Mutating a minibinder against a NIPSNAP domain-containing protein

The target is a NIPSNAP domain-containing protein from Myxococcia.

Target sequence: MADSGLLIGWDKVAAGRESHAVELWGEMLVYLRRLHAEGILDRFEPVLLGAHGGHLNGFVLVWGSLEHLEQLRNSEEFLLFNVRAQKTLDGFAVIRAHFGDEAAKILRLYGTA

Starting binder sequence: SEEEEEQLEDVMIDAALFALFVLQIAPPSKRRKIIQIYEKYRDLIEDAAEEGGIEGARKKLREYMEEMERNN

All structures and binding changes here are computed by a model, not measured.

Q: Would mutations p.Phe18Val + p.Lys40Met + p.Met65Ile make the starting design a stronger or weaker binder?

A: Stronger, by prediction, so this variant becomes the reference, the design that subsequent mutations modify and are compared with. Binder Phe18 lay against target Val22 and Gly26, whereas valine only grazes the target. Binder residue 65 keeps target Gly26 but loses Val30, and residue 40 has no steady contact. Binder Asp14 and Phe21 gain packing, so smaller side chains may let the first helix settle closer.

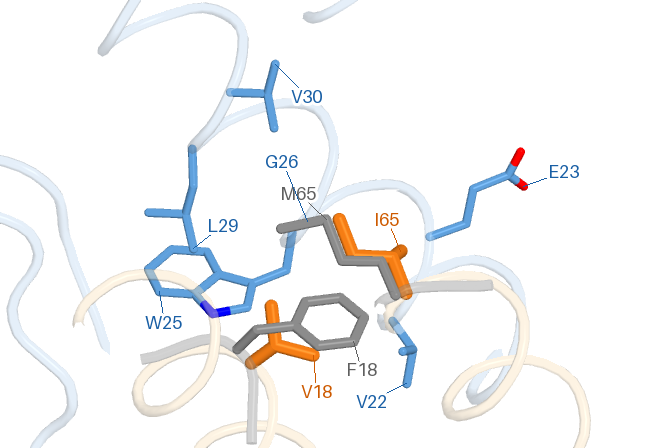
Binder p.Phe18Val + p.Met65Ile near target Val22, Gly26 and Val30, with old side chains gray, new ones orange and target residues blue. In every panel, a dashed line is a polar contact in that particular model; only those that persist from model to model count as bonds in the text.

Q: Is predicted binding enhanced by p.Ile25Val + p.Glu69Asp?

A: No, diminished. The smaller binder Val25 still touches target Val13 and Glu18. Binder Asp69 gains a hydrogen bond to target Ser19 but stops packing on Glu23, whose negative charge remains close to its own. Either shortening could be responsible.

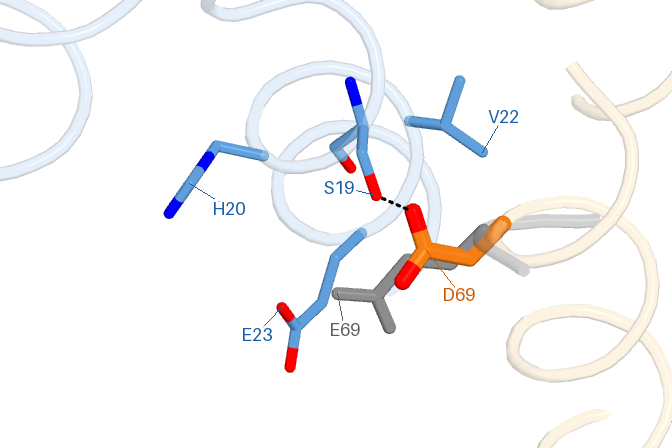
Binder p.Glu69Asp near target Ser19 and Glu23.

Q: Does p.Ile13Val + p.Asp14Ser + p.Gln24His disrupt the modelled association?

A: Yes, severely, leaving no reliable binding geometry. In the reference, binder Ile13 brushes target Arg33, binder Asp14 forms a salt bridge with that arginine, and binder Gln24 hydrogen-bonds to the target's Leu49 backbone. Removing the charge pair is a plausible cause, though not an isolated one.

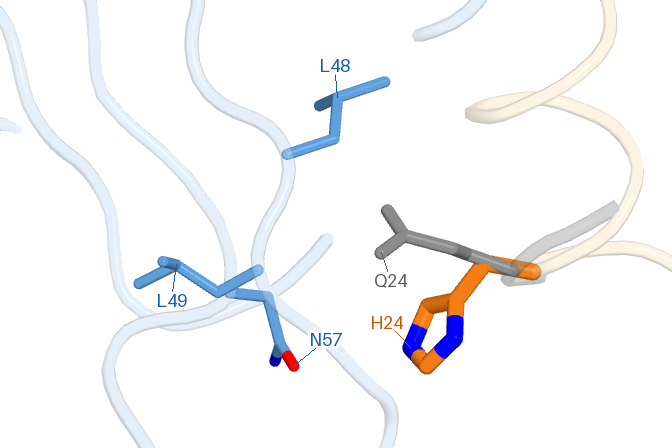
Binder p.Gln24His, overlaid on the reference pose, near target Leu48, Leu49 and Asn57.

Q: Is p.Leu17Val + p.Val18Ile + p.Glu69Asp expected to bind better or worse than the reference?

A: Much worse, and the model cannot place it with confidence. Binder Leu17 had nestled against target Trp25, Leu29 and Pro46, a nonpolar patch that valine may be too short to fill. The changes at binder 18 and 69 could also contribute.

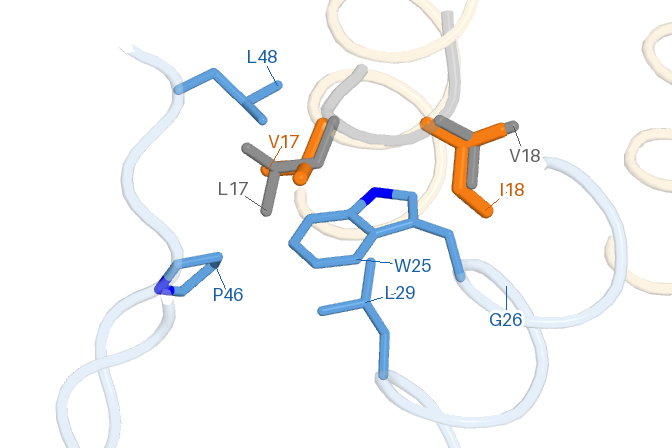
Binder p.Leu17Val + p.Val18Ile near target Trp25, Leu29 and Pro46.

Q: Does p.Asp14Glu + p.Phe21Asn show enhanced predicted affinity?

A: No, greatly diminished, with no dependable docked structure. Binder Phe21 had filled a hydrophobic pocket of target Trp10, Val13, Ala21, Val22, Trp25 and Leu48, which small, polar asparagine probably suits poorly. Glutamate at binder 14 keeps the charge but may shift the pairing with target Arg33.

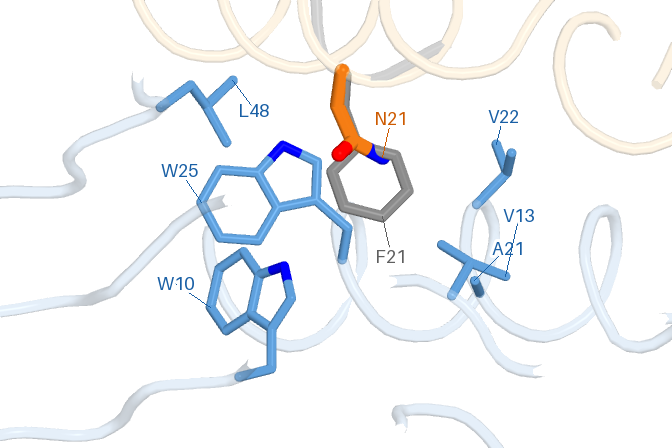
Binder p.Phe21Asn, overlaid on the reference pose, near target Trp10, Trp25 and Leu48.

Q: Does p.Leu20Lys + p.Phe21Leu + p.Ile65Leu strengthen or weaken the modelled complex?

A: It weakens it greatly, and the binder's placement becomes uncertain. Leucine at binder 21 is hydrophobic but lacks the broad ring that filled the pocket. The variant also puts a charge at binder 20, which packed on target Leu48, and reshapes binder 65 beside target Gly26, so the cause is unresolved.

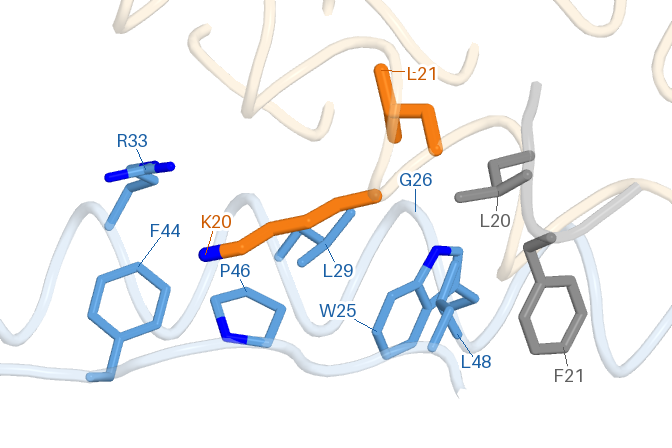
Binder p.Leu20Lys + p.Phe21Leu, overlaid on the reference pose, near target Trp25, Pro46 and Leu48.

Q: With p.Ile13Glu + p.Glu69Ala, would you predict a stronger or weaker binder?

A: Much stronger in the model, making this the reference. Binder residue 13 goes from brushing target Arg33 to forming a salt bridge with it. Binder Ala69 removes a negative charge beside target Glu23, touches target Val22 and makes a backbone hydrogen bond with Ser19. Both changes make electrostatic sense, though their shares are unknown.

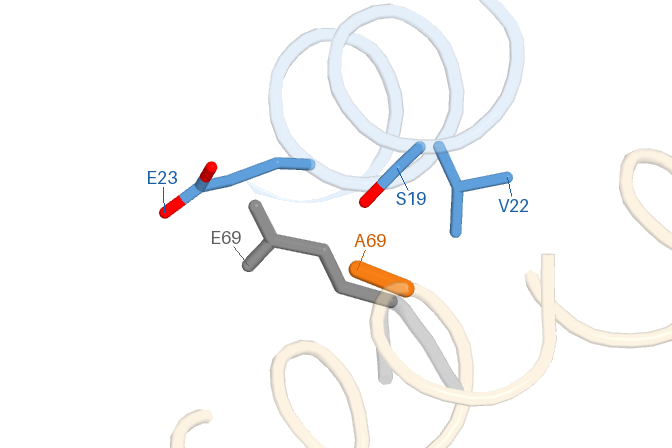
Binder p.Glu69Ala near target Ser19, Val22 and Glu23.

Q: Does p.Ala69Ile enhance computed binding?

A: No, it diminishes it. Isoleucine packs against target Val22 and Glu23 but loses the backbone hydrogen bond to Ser19, which now pairs with binder Asn72. Its bulk may displace this end of the binder's third helix.

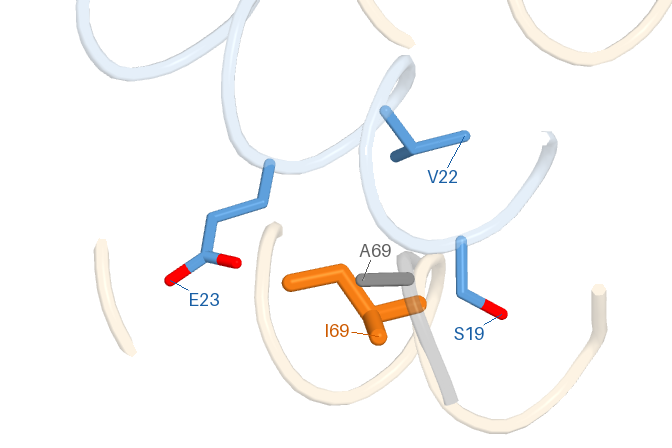
Binder p.Ala69Ile near target Ser19, Val22 and Glu23.

Q: Is association predicted to be disrupted by p.Leu17Ile + p.Arg62Leu?

A: Yes, badly. Binder Ile17 still touches the nonpolar patch, but its backbone hydrogen bond to target Trp25 disappears, as does binder Glu13's salt bridge to target Arg33. Binder Leu62 only skims target Val30. Branching near the backbone at 17 may shift the helix, consistent with the valine variant.

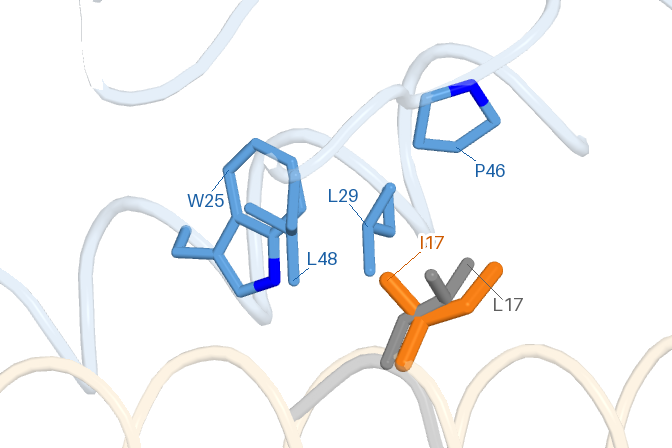
Binder p.Leu17Ile near target Trp25, Leu29 and Pro46.

Q: Should p.Val22Met bind better or worse, according to the model?

A: Worse. Binder residue 22 touches target Val22 either way, but binder Gln24 loses its packing on target Leu48, and binder Ala69 on target Val22. The longer side chain may nudge its neighbours away.

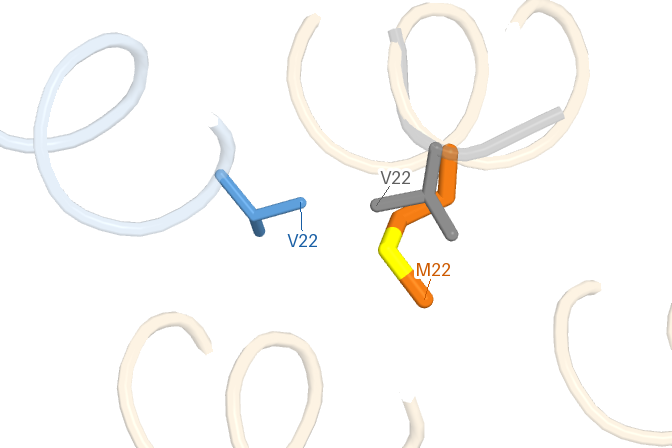
Binder p.Val22Met against target Val22.

Q: Does p.Glu13Asn + p.Leu17Phe raise computed affinity above the reference?

A: No, it lowers it. Neutral binder Asn13 gives up the salt bridge to target Arg33. Binder Phe17 keeps the backbone hydrogen bond to target Trp25 and packs on Trp25 and Leu48, but leaves Leu29. The lost charge pair may matter, though the ring is not tested alone.

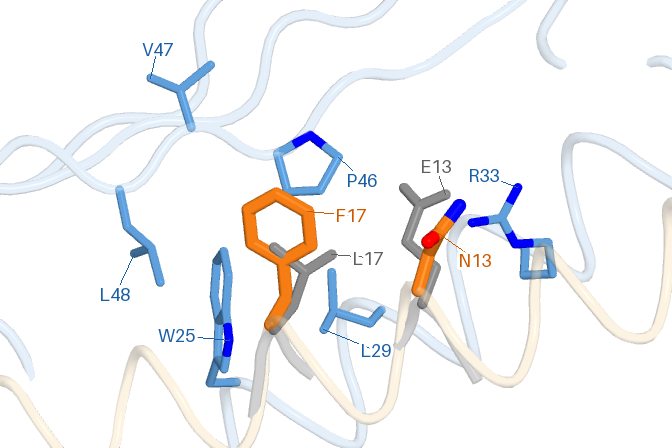
Binder p.Glu13Asn + p.Leu17Phe near target Trp25, Leu29, Arg33 and Leu48.

Q: Does p.Lys60Met strengthen or weaken the predicted complex?

A: Neither, and the reference stays. Binder residue 60, in the third helix, makes no lasting target contact as either amino acid. Binder Asp14 loses packing on target Arg33, apparently at little cost.

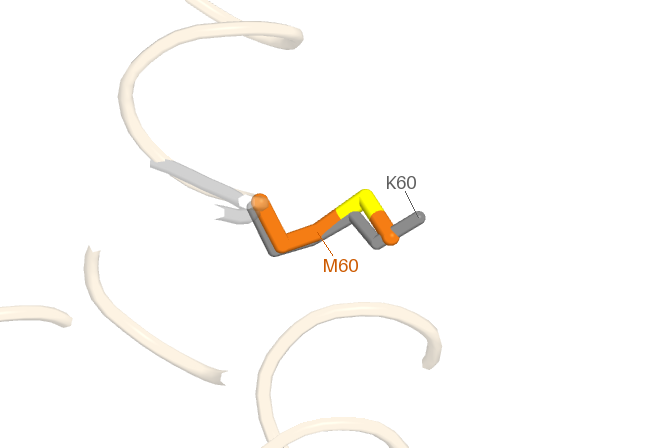
Binder p.Lys60Met, with no target residue close enough to draw.

Q: Would you expect p.Phe21Val + p.Ala69Leu to give a stronger or weaker binder?

A: Far weaker by prediction, with no trustworthy bound arrangement. Valine at binder 21 probably leaves much of the pocket empty, while leucine adds bulk at binder 69, where isoleucine was unfavorable. Every replacement of Phe21 has had this result, though always alongside other mutations.

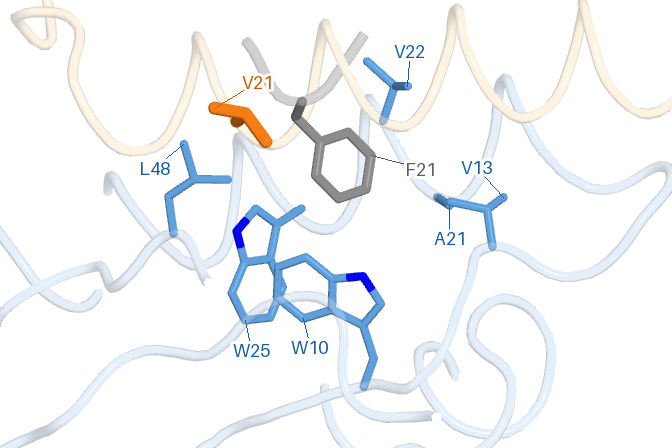
Binder p.Phe21Val near target Trp10, Val13, Trp25 and Leu48.

Q: Is modelled binding enhanced by p.Ile25Gln?

A: No, sharply diminished. Glutamine keeps contact with target Val13 but loses Glu18, and binder Glu13's salt bridge to target Arg33 also goes. Nonpolar packing at binder 25 may help seat the whole helix.

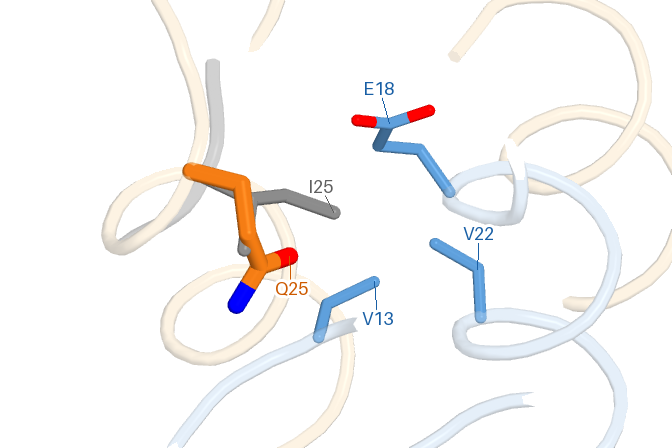
Binder p.Ile25Gln near target Val13, Glu18 and Val22.

Q: Does p.Val22Trp + p.Met68Val disrupt the computed association?

A: Yes, heavily. Binder Trp22 scarcely reaches target Val22, which binder Val68 now packs against. Despite some new contacts, binder Asp14 and Gln24 lose packing. As with methionine, a large residue at binder 22 may unsettle the fit.

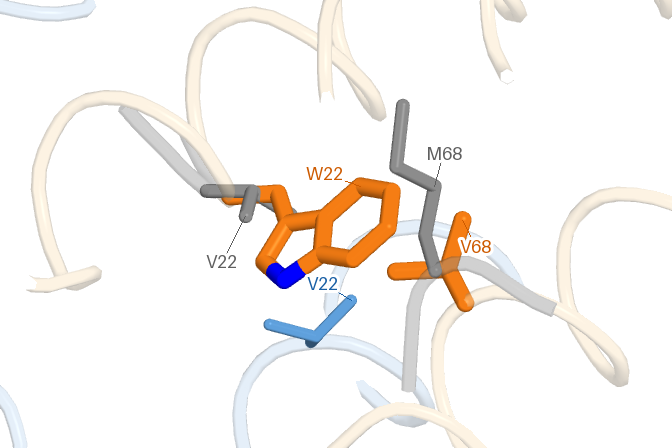
Binder p.Val22Trp + p.Met68Val near target Val22.

Q: Is p.Asp10Gly + p.Glu66Lys predicted to bind better or worse?

A: Better, and it becomes the reference. Binder residue 10 trades its packing and salt bridge with target Arg33 for a backbone hydrogen bond, while binder 66 has no steady contact before or after. The contacts do not explain the gain, though binder Glu13 and Asp14 may already satisfy that arginine.

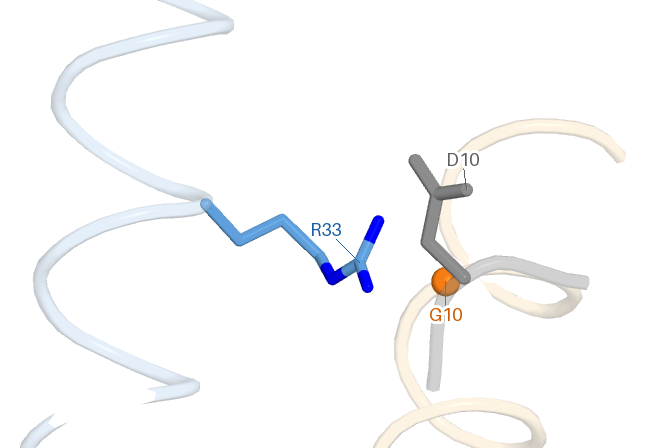
Binder p.Asp10Gly beside target Arg33.

Q: Does p.Leu20Gln show enhanced predicted affinity over the reference?

A: Yes, enhanced, and the mutation is carried forward. Binder Leu20 packed on target Leu48, which glutamine hardly touches. That packing appears dispensable, but the contacts leave the improvement unexplained.

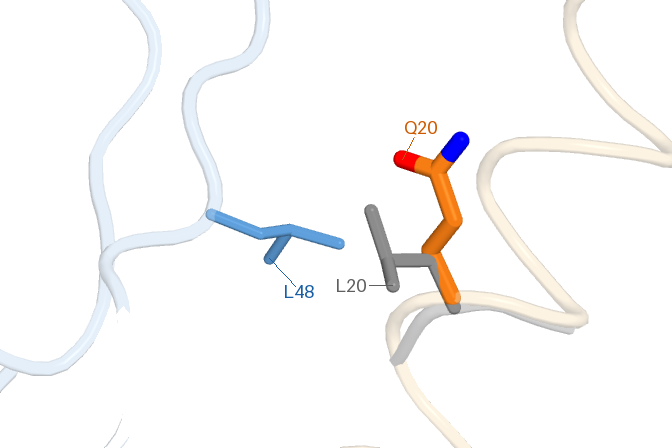
Binder p.Leu20Gln beside target Leu48.

Q: Does p.Asp14Trp + p.Leu61Gly strengthen or weaken the computed complex?

A: It weakens it greatly. Binder Trp14 packs on target Gly26, Leu29 and Val30 and hydrogen-bonds to the Gly26 backbone, but forfeits the Arg33 salt bridge. Binder Gly61 loses a faint contact with target Val30 and may destabilize its own helix. Either mutation could account for the drop.

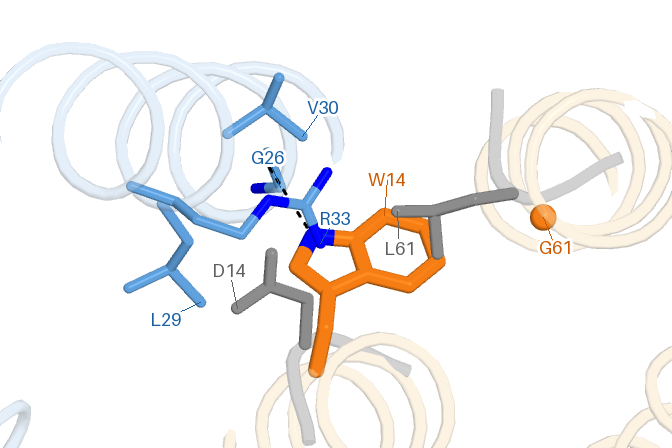
Binder p.Asp14Trp + p.Leu61Gly near target Gly26, Leu29, Val30 and Arg33.

The best design overall carries p.Asp10Gly + p.Ile13Glu + p.Phe18Val + p.Leu20Gln + p.Lys40Met + p.Met65Ile + p.Glu66Lys + p.Glu69Ala. It has a confidently modelled interface and is predicted to bind far better than the start.

Final binder sequence: SEEEEEQLEGVMEDAALVAQFVLQIAPPSKRRKIIQIYEMYRDLIEDAAEEGGIEGARKKLREYIKEMARNN

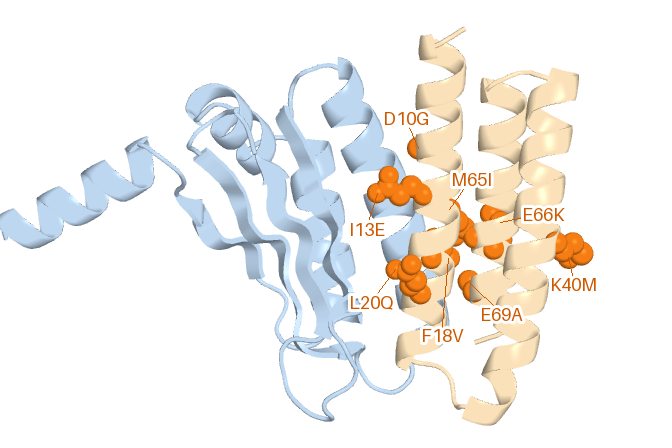
The final complex, with the target pale blue, the binder pale orange and side chains that differ from the start as orange spheres.

Against this target, the predictions favor an interface carried mainly by the binder's first helix. Aromatic Phe21 fills the pocket around target Trp25, Leu17 covers target Leu29 and Pro46, and acidic Glu13 and Asp14 pair with target Arg33. They also favor compact valine at binder 22 and nonpolar isoleucine at 25. Binder Gln24 hydrogen-bonds to the backbone of target Leu49 and Asn57, and binder 20 does better with glutamine than leucine. In the third helix, Ile65 rests on target Gly26, and small, uncharged Ala69 suits the site beside target Ser19 and Glu23.

The predictions argue against bulk at binder 22 or 69 and glutamine at 25. More tentatively, since these mutations came in combinations, they disfavor replacing binder Phe21, putting valine or isoleucine at 17, removing the charge at 13 or 14, and keeping an acid at 69.